# Editing a nanobody against a plasmid stabilization protein

The starting design is a 115-residue nanobody that lies across a mostly helical face of its target, a plasmid stabilization system protein from Cyanobacteriota.

Target: MVLRIFISPKATRDLDNISDYLAQNNPDVALRFFDTTRQTIAKLAQTPYLGSLYFSNNSQLEGLRKWKVKGFDKYLIFYLIENEQLIIIRILHVSRNIRKIFNQEN

Starting nanobody: EVQLVESGGGLVQAGESLRLSCAASGSISSNDLVGWYRQPPGKQREGVAAINYNGRPFYAESVKGRFAISKANAKNTVYLQMNSLRPEDTAVYYCKVMNLVSAYWGQGTQVTVSS

Predicted complex (target, then binder):
Amino acid sequence: MVLRIFISPKATRDLDNISDYLAQNNPDVALRFFDTTRQTIAKLAQTPYLGSLYFSNNSQLEGLRKWKVKGFDKYLIFYLIENEQLIIIRILHVSRNIRKIFNQEN
Amino acid sequence: EVQLVESGGGLVQAGESLRLSCAASGSISSNDLVGWYRQPPGKQREGVAAINYNGRPFYAESVKGRFAISKANAKNTVYLQMNSLRPEDTAVYYCKVMNLVSAYWGQGTQVTVSS
């Protein structure tokens, strides 16, 4: 079963910010990060339960899973599986306060 | 699906300029990364220049200050202005449009720089 991929607006913004950061240090790394992130998401669409469950207090994120970007150990893809869709929620560096990001604040 | 067609390649002398164009058959979205890659003779394909989602360009070190990437979203076209060309820039140049779901390559255009 290959799930249909949906990329949230916040995940798109995350990728934008990460690409800008990586390009400042090494433009070739930014290109590889983008390609590898796409390939990792394609693998998750084929095998969606690879990621570990990530528990938060936000009921809208029940069942949230995390999986690292291949080749970029410090970057995690957070996603949901719903109605034969793979929904990419965020792409975050491990140094971020991930629990605060997901546990609600607005 | 998006089809990409490169044009503007050719044979030039060292120090001259070329402008490559990449026409897309479908819309290039703000969520697409667009870029140019090249494959020198006998070598692997390498990234040359790209524009990220916010329109900010980035370049391989070997071409900084000589090449300029741009895009015209209204025309679904990506450009690569190549100045001060060197024999080492000889390669097949490929346009690429990608997002986190899919990636599309053009067929390539040959650039040959003679000394």

Residues are numbered sequentially along each chain, not by an antibody scheme. All structures and changes in binding come from computation, with nothing measured in the lab.

The binder's CDR1 rests L33 on target F34. In CDR2, N52, Y53 and N54 form hydrogen bonds around target D16 and D20, while F58 covers target A23, P27, A30 and L31. In CDR3, K96 makes a salt bridge with target D35, M98 lies against target F34 and D35, and L100 reaches a hydrophobic patch including target I7, L15 and I41.

Each mutant is built on, and compared with, the best design so far, called the incumbent. Edits carry forward only if their mutant takes that place.

## D32Q/R56I

With D32Q/R56I in place, the binder is predicted to bind the target far better. Binder D32, in CDR1, had no steady contact, whereas Q32 hydrogen-bonds to target D16 and packs against target F34. A neutral amide can donate a hydrogen bond where another acid would be repelled. In CDR2, R56 only grazed target D20, and I56 makes no lasting contact.

Elsewhere, binder F58 gains target D20 and Q24, and M98 gains target L31, while Y53 loses target T12, L15 and its backbone bond to D16. The edits share the credit, and this mutant becomes the incumbent.

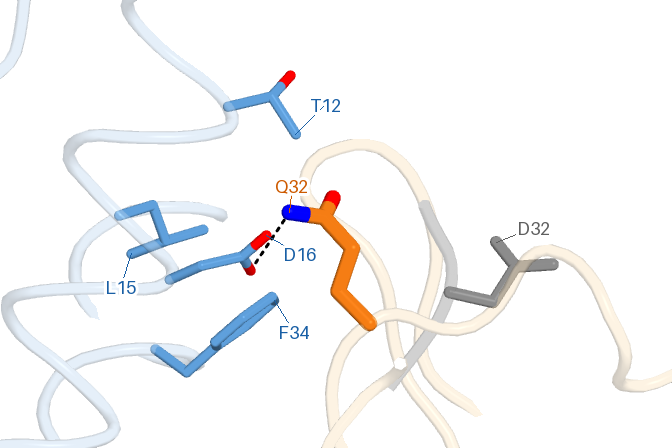
D32Q with target T12, L15, D16 and F34; in close-ups the old side chain is gray, the new one orange and the target's residues blue. The close-ups each come from a single predicted structure, whose polar contacts are dashed; a bond that most other predictions lack is treated as absent in the text.

## L33D/G35R

Bearing L33D/G35R, the binder is expected to bind much less strongly, and it has no reliable pose. In CDR1, L33 covered target L31 and F34, and G35 just brushed target L31. Placing charges against this greasy surface is probably costly, though either edit could be responsible.

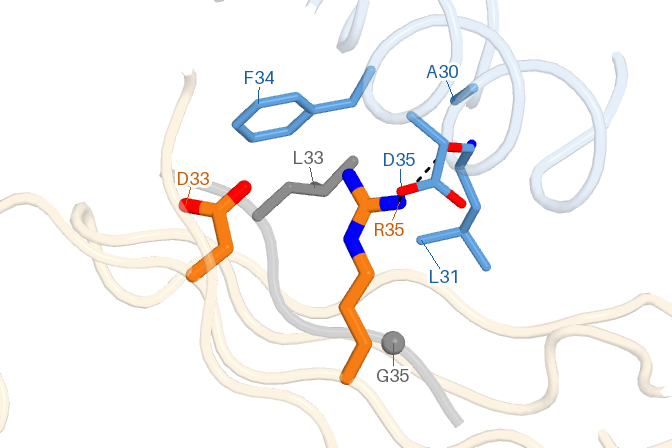
G35R and L33D with target A30, L31, F34 and D35.

## N52Y

The N52Y mutant is predicted to lose much of its affinity. Binder N52, in CDR2, hydrogen-bonded to target D20, and with tyrosine there the complex cannot be placed confidently. The ring may be too large for a spot that suits a short amide.

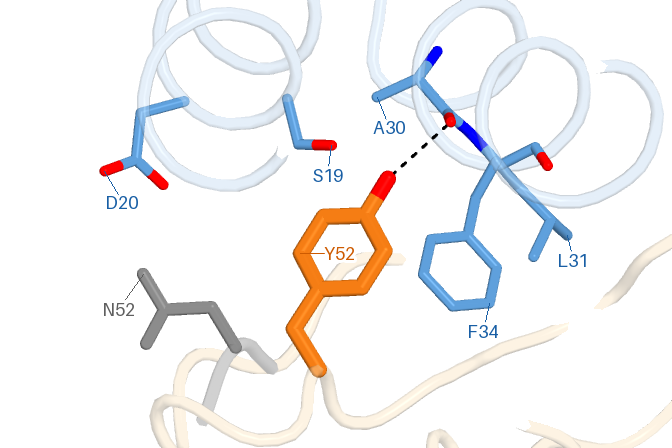
N52Y with target S19, D20, A30, L31 and F34.

## Q32M/G35F

With Q32M/G35F, modelled binding is far worse. Binder M32 keeps neither the hydrogen bond to target D16 nor the contact with target F34. F35 does reach target A30, L31 and F34, but binder L33 and A50 lose target L31, and L100 loses target R38. The new ring seems to displace existing packing, although its effect cannot be separated from that of M32.

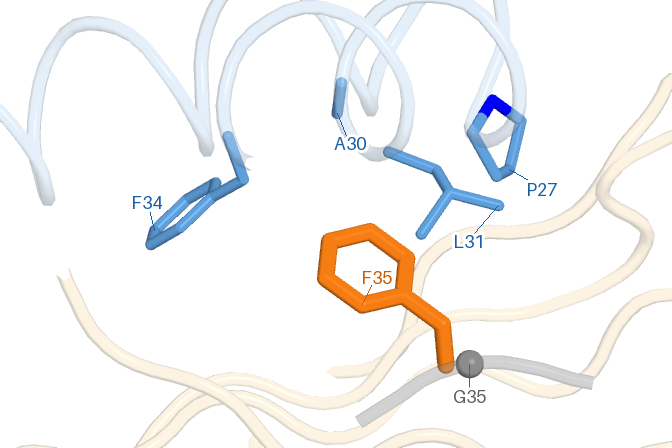
G35F with target P27, A30, L31 and F34.

## G35Y

Carrying G35Y, the binder is predicted to bind much less strongly, and no convincing pose emerges. This edit isolates binder position 35, where glycine lay at the edge of contact with target L31. The absence of a side chain probably leaves room for that leucine to settle against neighboring binder residues.

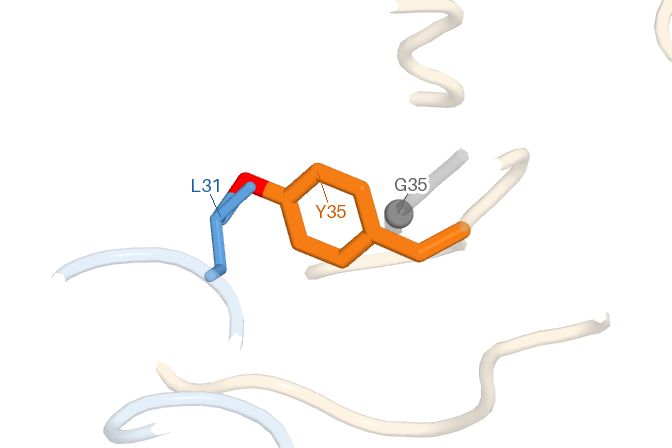
G35Y with target L31.

## G35P/A103T

The G35P/A103T mutant is expected to lose affinity sharply, and its placement is uncertain. Proline restricts the binder's backbone near target L31, while threonine adds a branch where CDR3's A103 rested on target R38. Either change could disturb the fit.

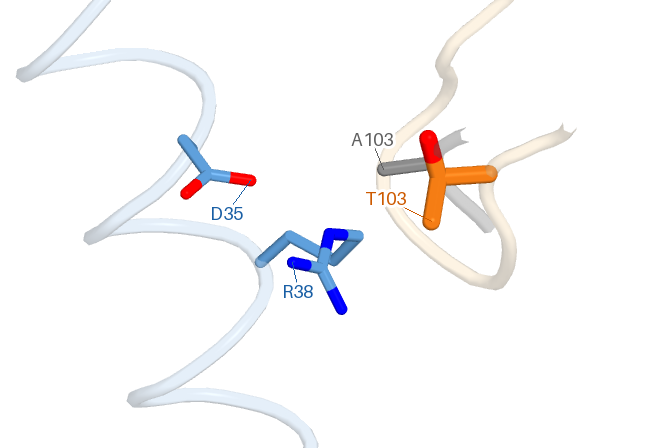
A103T with target D35 and R38.

## A103Y

With A103Y in place, predicted binding is far worse. The tyrosine still lies against target R38, but binder M98 loses its contact with target D35. The extra bulk may nudge CDR3 out of position, though the contacts hardly account for so large a drop.

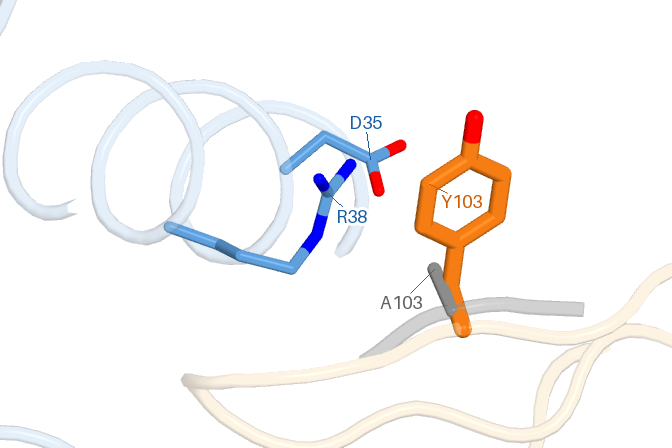
A103Y with target D35 and R38.

## L33I/Y59R

Bearing L33I/Y59R, the binder is computed to bind much less strongly. Binder I33 keeps target F34 but loses L31. In CDR2, R59 only skims target P27, as the tyrosine did.

The pose shifts: binder Q32 leaves target D16 and F34, and framework Y37 trades packing on target L31 for a hydrogen bond to target D35. Binder N52 and Y53 pick up target F34 and T12, respectively, which apparently does not compensate. Neither edit can be singled out.

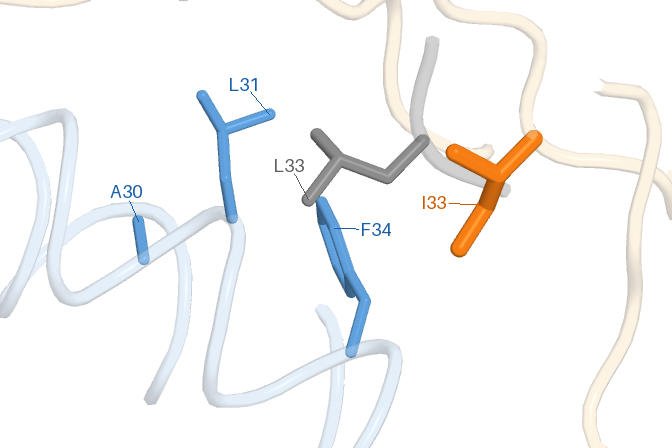
L33I with target A30, L31 and F34.

## L33Y

The L33Y mutant is predicted to lose a great deal of affinity. Binder Y33 keeps target L31 and F34 and adds S19, and Y53 gains target F34. However, binder Q32 loses target D16 and F34, and M98 loses target D35. A larger residue can touch more of the target while, it seems, unseating its neighbors.

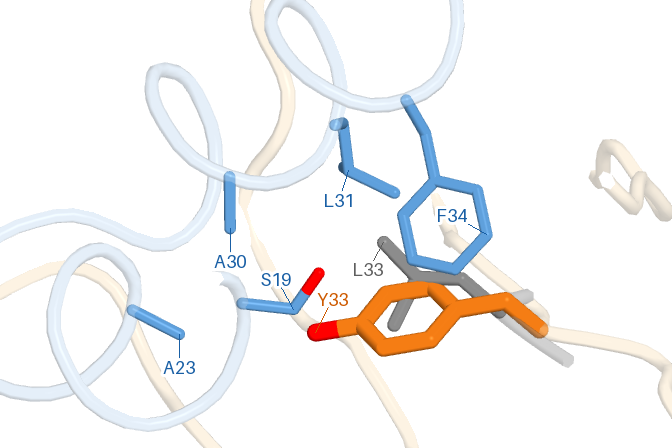
L33Y with target S19, A23, A30, L31 and F34.

## Y59F/S102R

With Y59F/S102R, the binder is expected to bind far worse. Both positions stay peripheral, binder 59 near target P27 and CDR3's 102 near target R38. Yet binder Q32 loses target D16 and F34, and L33 loses target L31. Repulsion between the arginines or loss of the tyrosine hydroxyl might contribute, but the local contacts do not explain these losses.

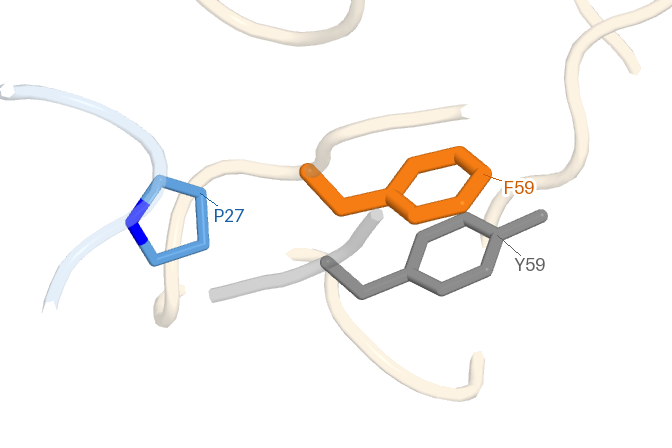
Y59F with target P27.

## Q32F

Carrying Q32F, the binder is predicted to bind much less strongly. F32 cannot donate a side-chain hydrogen bond to target D16 and finds no steady contact, even with target F34. Binder Y53 regains target T12, but F58 loses target Q24 and framework G47 loses its backbone bond to target D28. This single edit suggests that glutamine helps hold the wider interface in register.

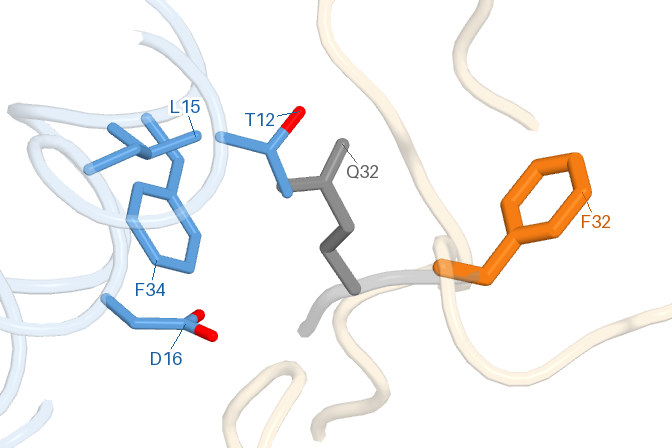
Q32F with target T12, L15, D16 and F34.

## A50N/V101A

The A50N/V101A mutant is expected to suffer a large loss of affinity, with no dependable pose. Binder A50, in CDR2, sat against target L31, and V101, in CDR3, against target I5. One edit brings a polar group to a hydrophobic contact and the other trims a hydrophobic side chain, so both are plausible causes.

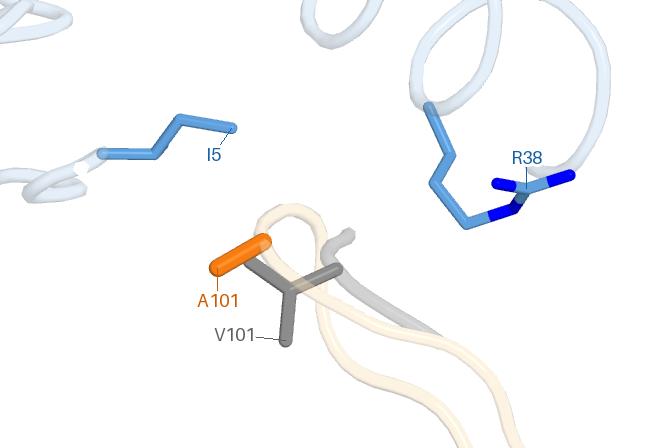
V101A with target I5 and R38.

## L100I

With L100I in place, the binder is predicted to bind better. In CDR3, I100 keeps target I7, L15 and I41 while giving up T37 and R38. Isoleucine branches closer to the backbone and may fit this hydrophobic patch more comfortably, though the contacts alone do not explain the gain. This mutant becomes the incumbent.

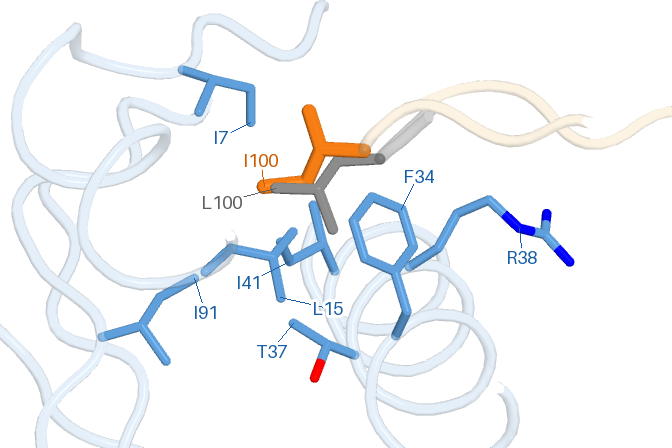
L100I with target I7, L15, F34, T37, R38, I41 and I91.

## V101L

Bearing V101L, the binder is expected to bind with about the same strength. The longer side chain keeps target I5 and adds target I7. This strand surface appears to accept either aliphatic residue without rewarding the extra reach, so binder V101 stays.

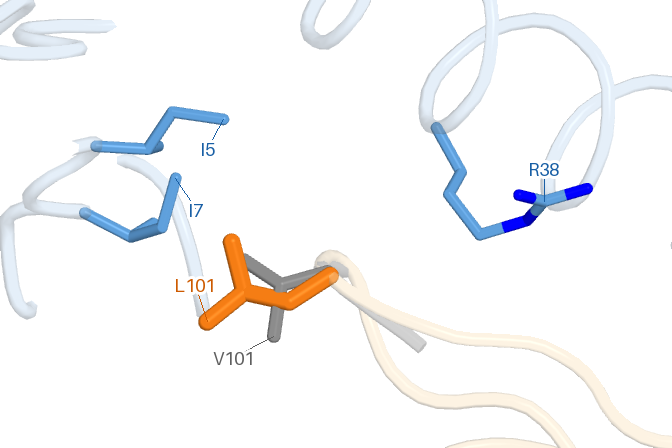
V101L with target I5, I7 and R38.

## N54R

The N54R mutant is predicted to roughly keep the incumbent's affinity. Binder N54 began with hydrogen bonds to target D16 and D20, but it has no stable contact in the incumbent, and arginine makes none either. That probably explains the indifference, and the edit is dropped.

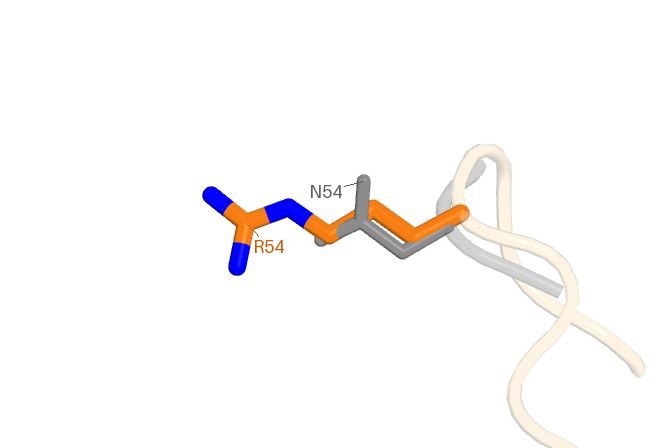
N54R, with no target residue close enough to be drawn.

## S102N

With S102N, modelled binding is about the same. Like serine, asparagine only brushes target R38. Binder I100 gains target R38 while V101 loses target I5, suggesting a minor rearrangement of CDR3 with no net benefit. The incumbent stands.

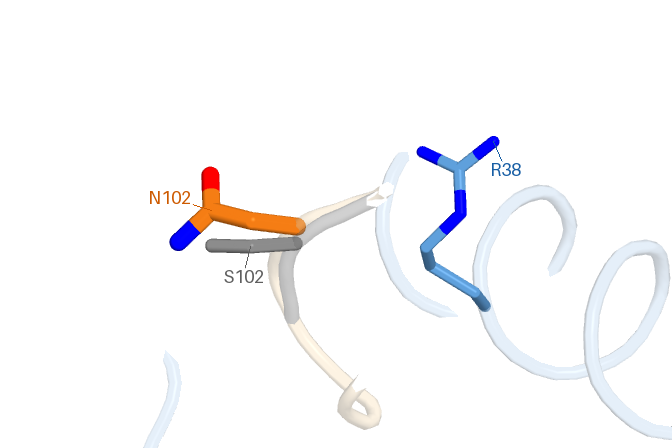
S102N with target R38.

## N54R/I56E

Bearing N54R/I56E, the binder is predicted to bind with essentially unchanged strength. Neither CDR2 position had a steady contact before. Now binder R54 forms a salt bridge with target D20, but E56 brings a negative charge near that same aspartate. The effects may cancel, or this bridge may simply be worth little. Neither edit is kept.

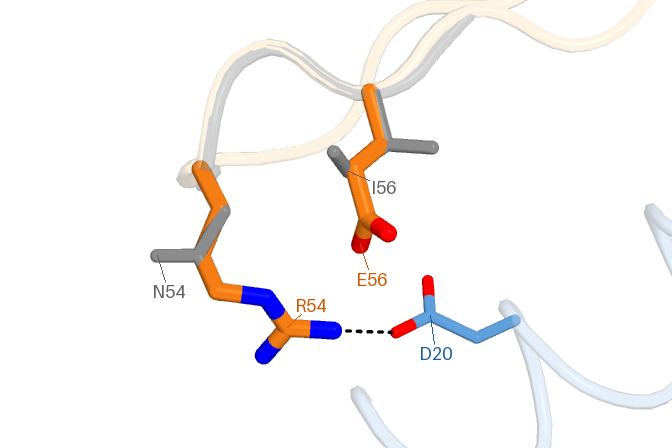
N54R and I56E with target D20.

## The resulting design

The best design overall carries D32Q/R56I/L100I. Its modelled interface is confident, and it is predicted to bind far better than the start.

Final nanobody: EVQLVESGGGLVQAGESLRLSCAASGSISSNQLVGWYRQPPGKQREGVAAINYNGIPFYAESVKGRFAISKANAKNTVYLQMNSLRPEDTAVYYCKVMNIVSAYWGQGTQVTVSS

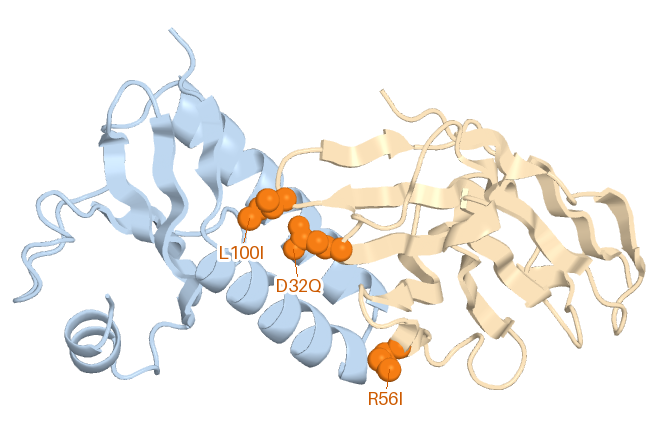
The whole final complex, with the target pale blue, the binder pale orange and side chains that differ from the start as orange spheres.

## What this target wants from a binder

The predictions favor a close hydrophobic fit around target L31 and F34, supplied by binder L33, Y37, A50 and M98, with glycine at 35 leaving room. On the patch formed by target I7, L15 and I41, they prefer isoleucine to leucine at binder 100. Valine or leucine serves at 101 against target I5, and alanine does better than tyrosine at 103 beside target R38.

The target's acids are met by well-placed polar partners: binder Q32 for D16, N52 for D20 and the G47 backbone for D28. Binder K96 pairs with target D35 and F58 covers target D20, A23 and Q24, though neither was varied.

The predictions argue against aromatic rings at binder 32, 33, 35, 52 and 103. Charges facing target L31 and F34 also look unfavorable, as do changes at binder 59, but both were tried only in paired edits. Added packing or a salt bridge offers little by itself, and mutants that dislodge Q32 from target D16 consistently fare poorly.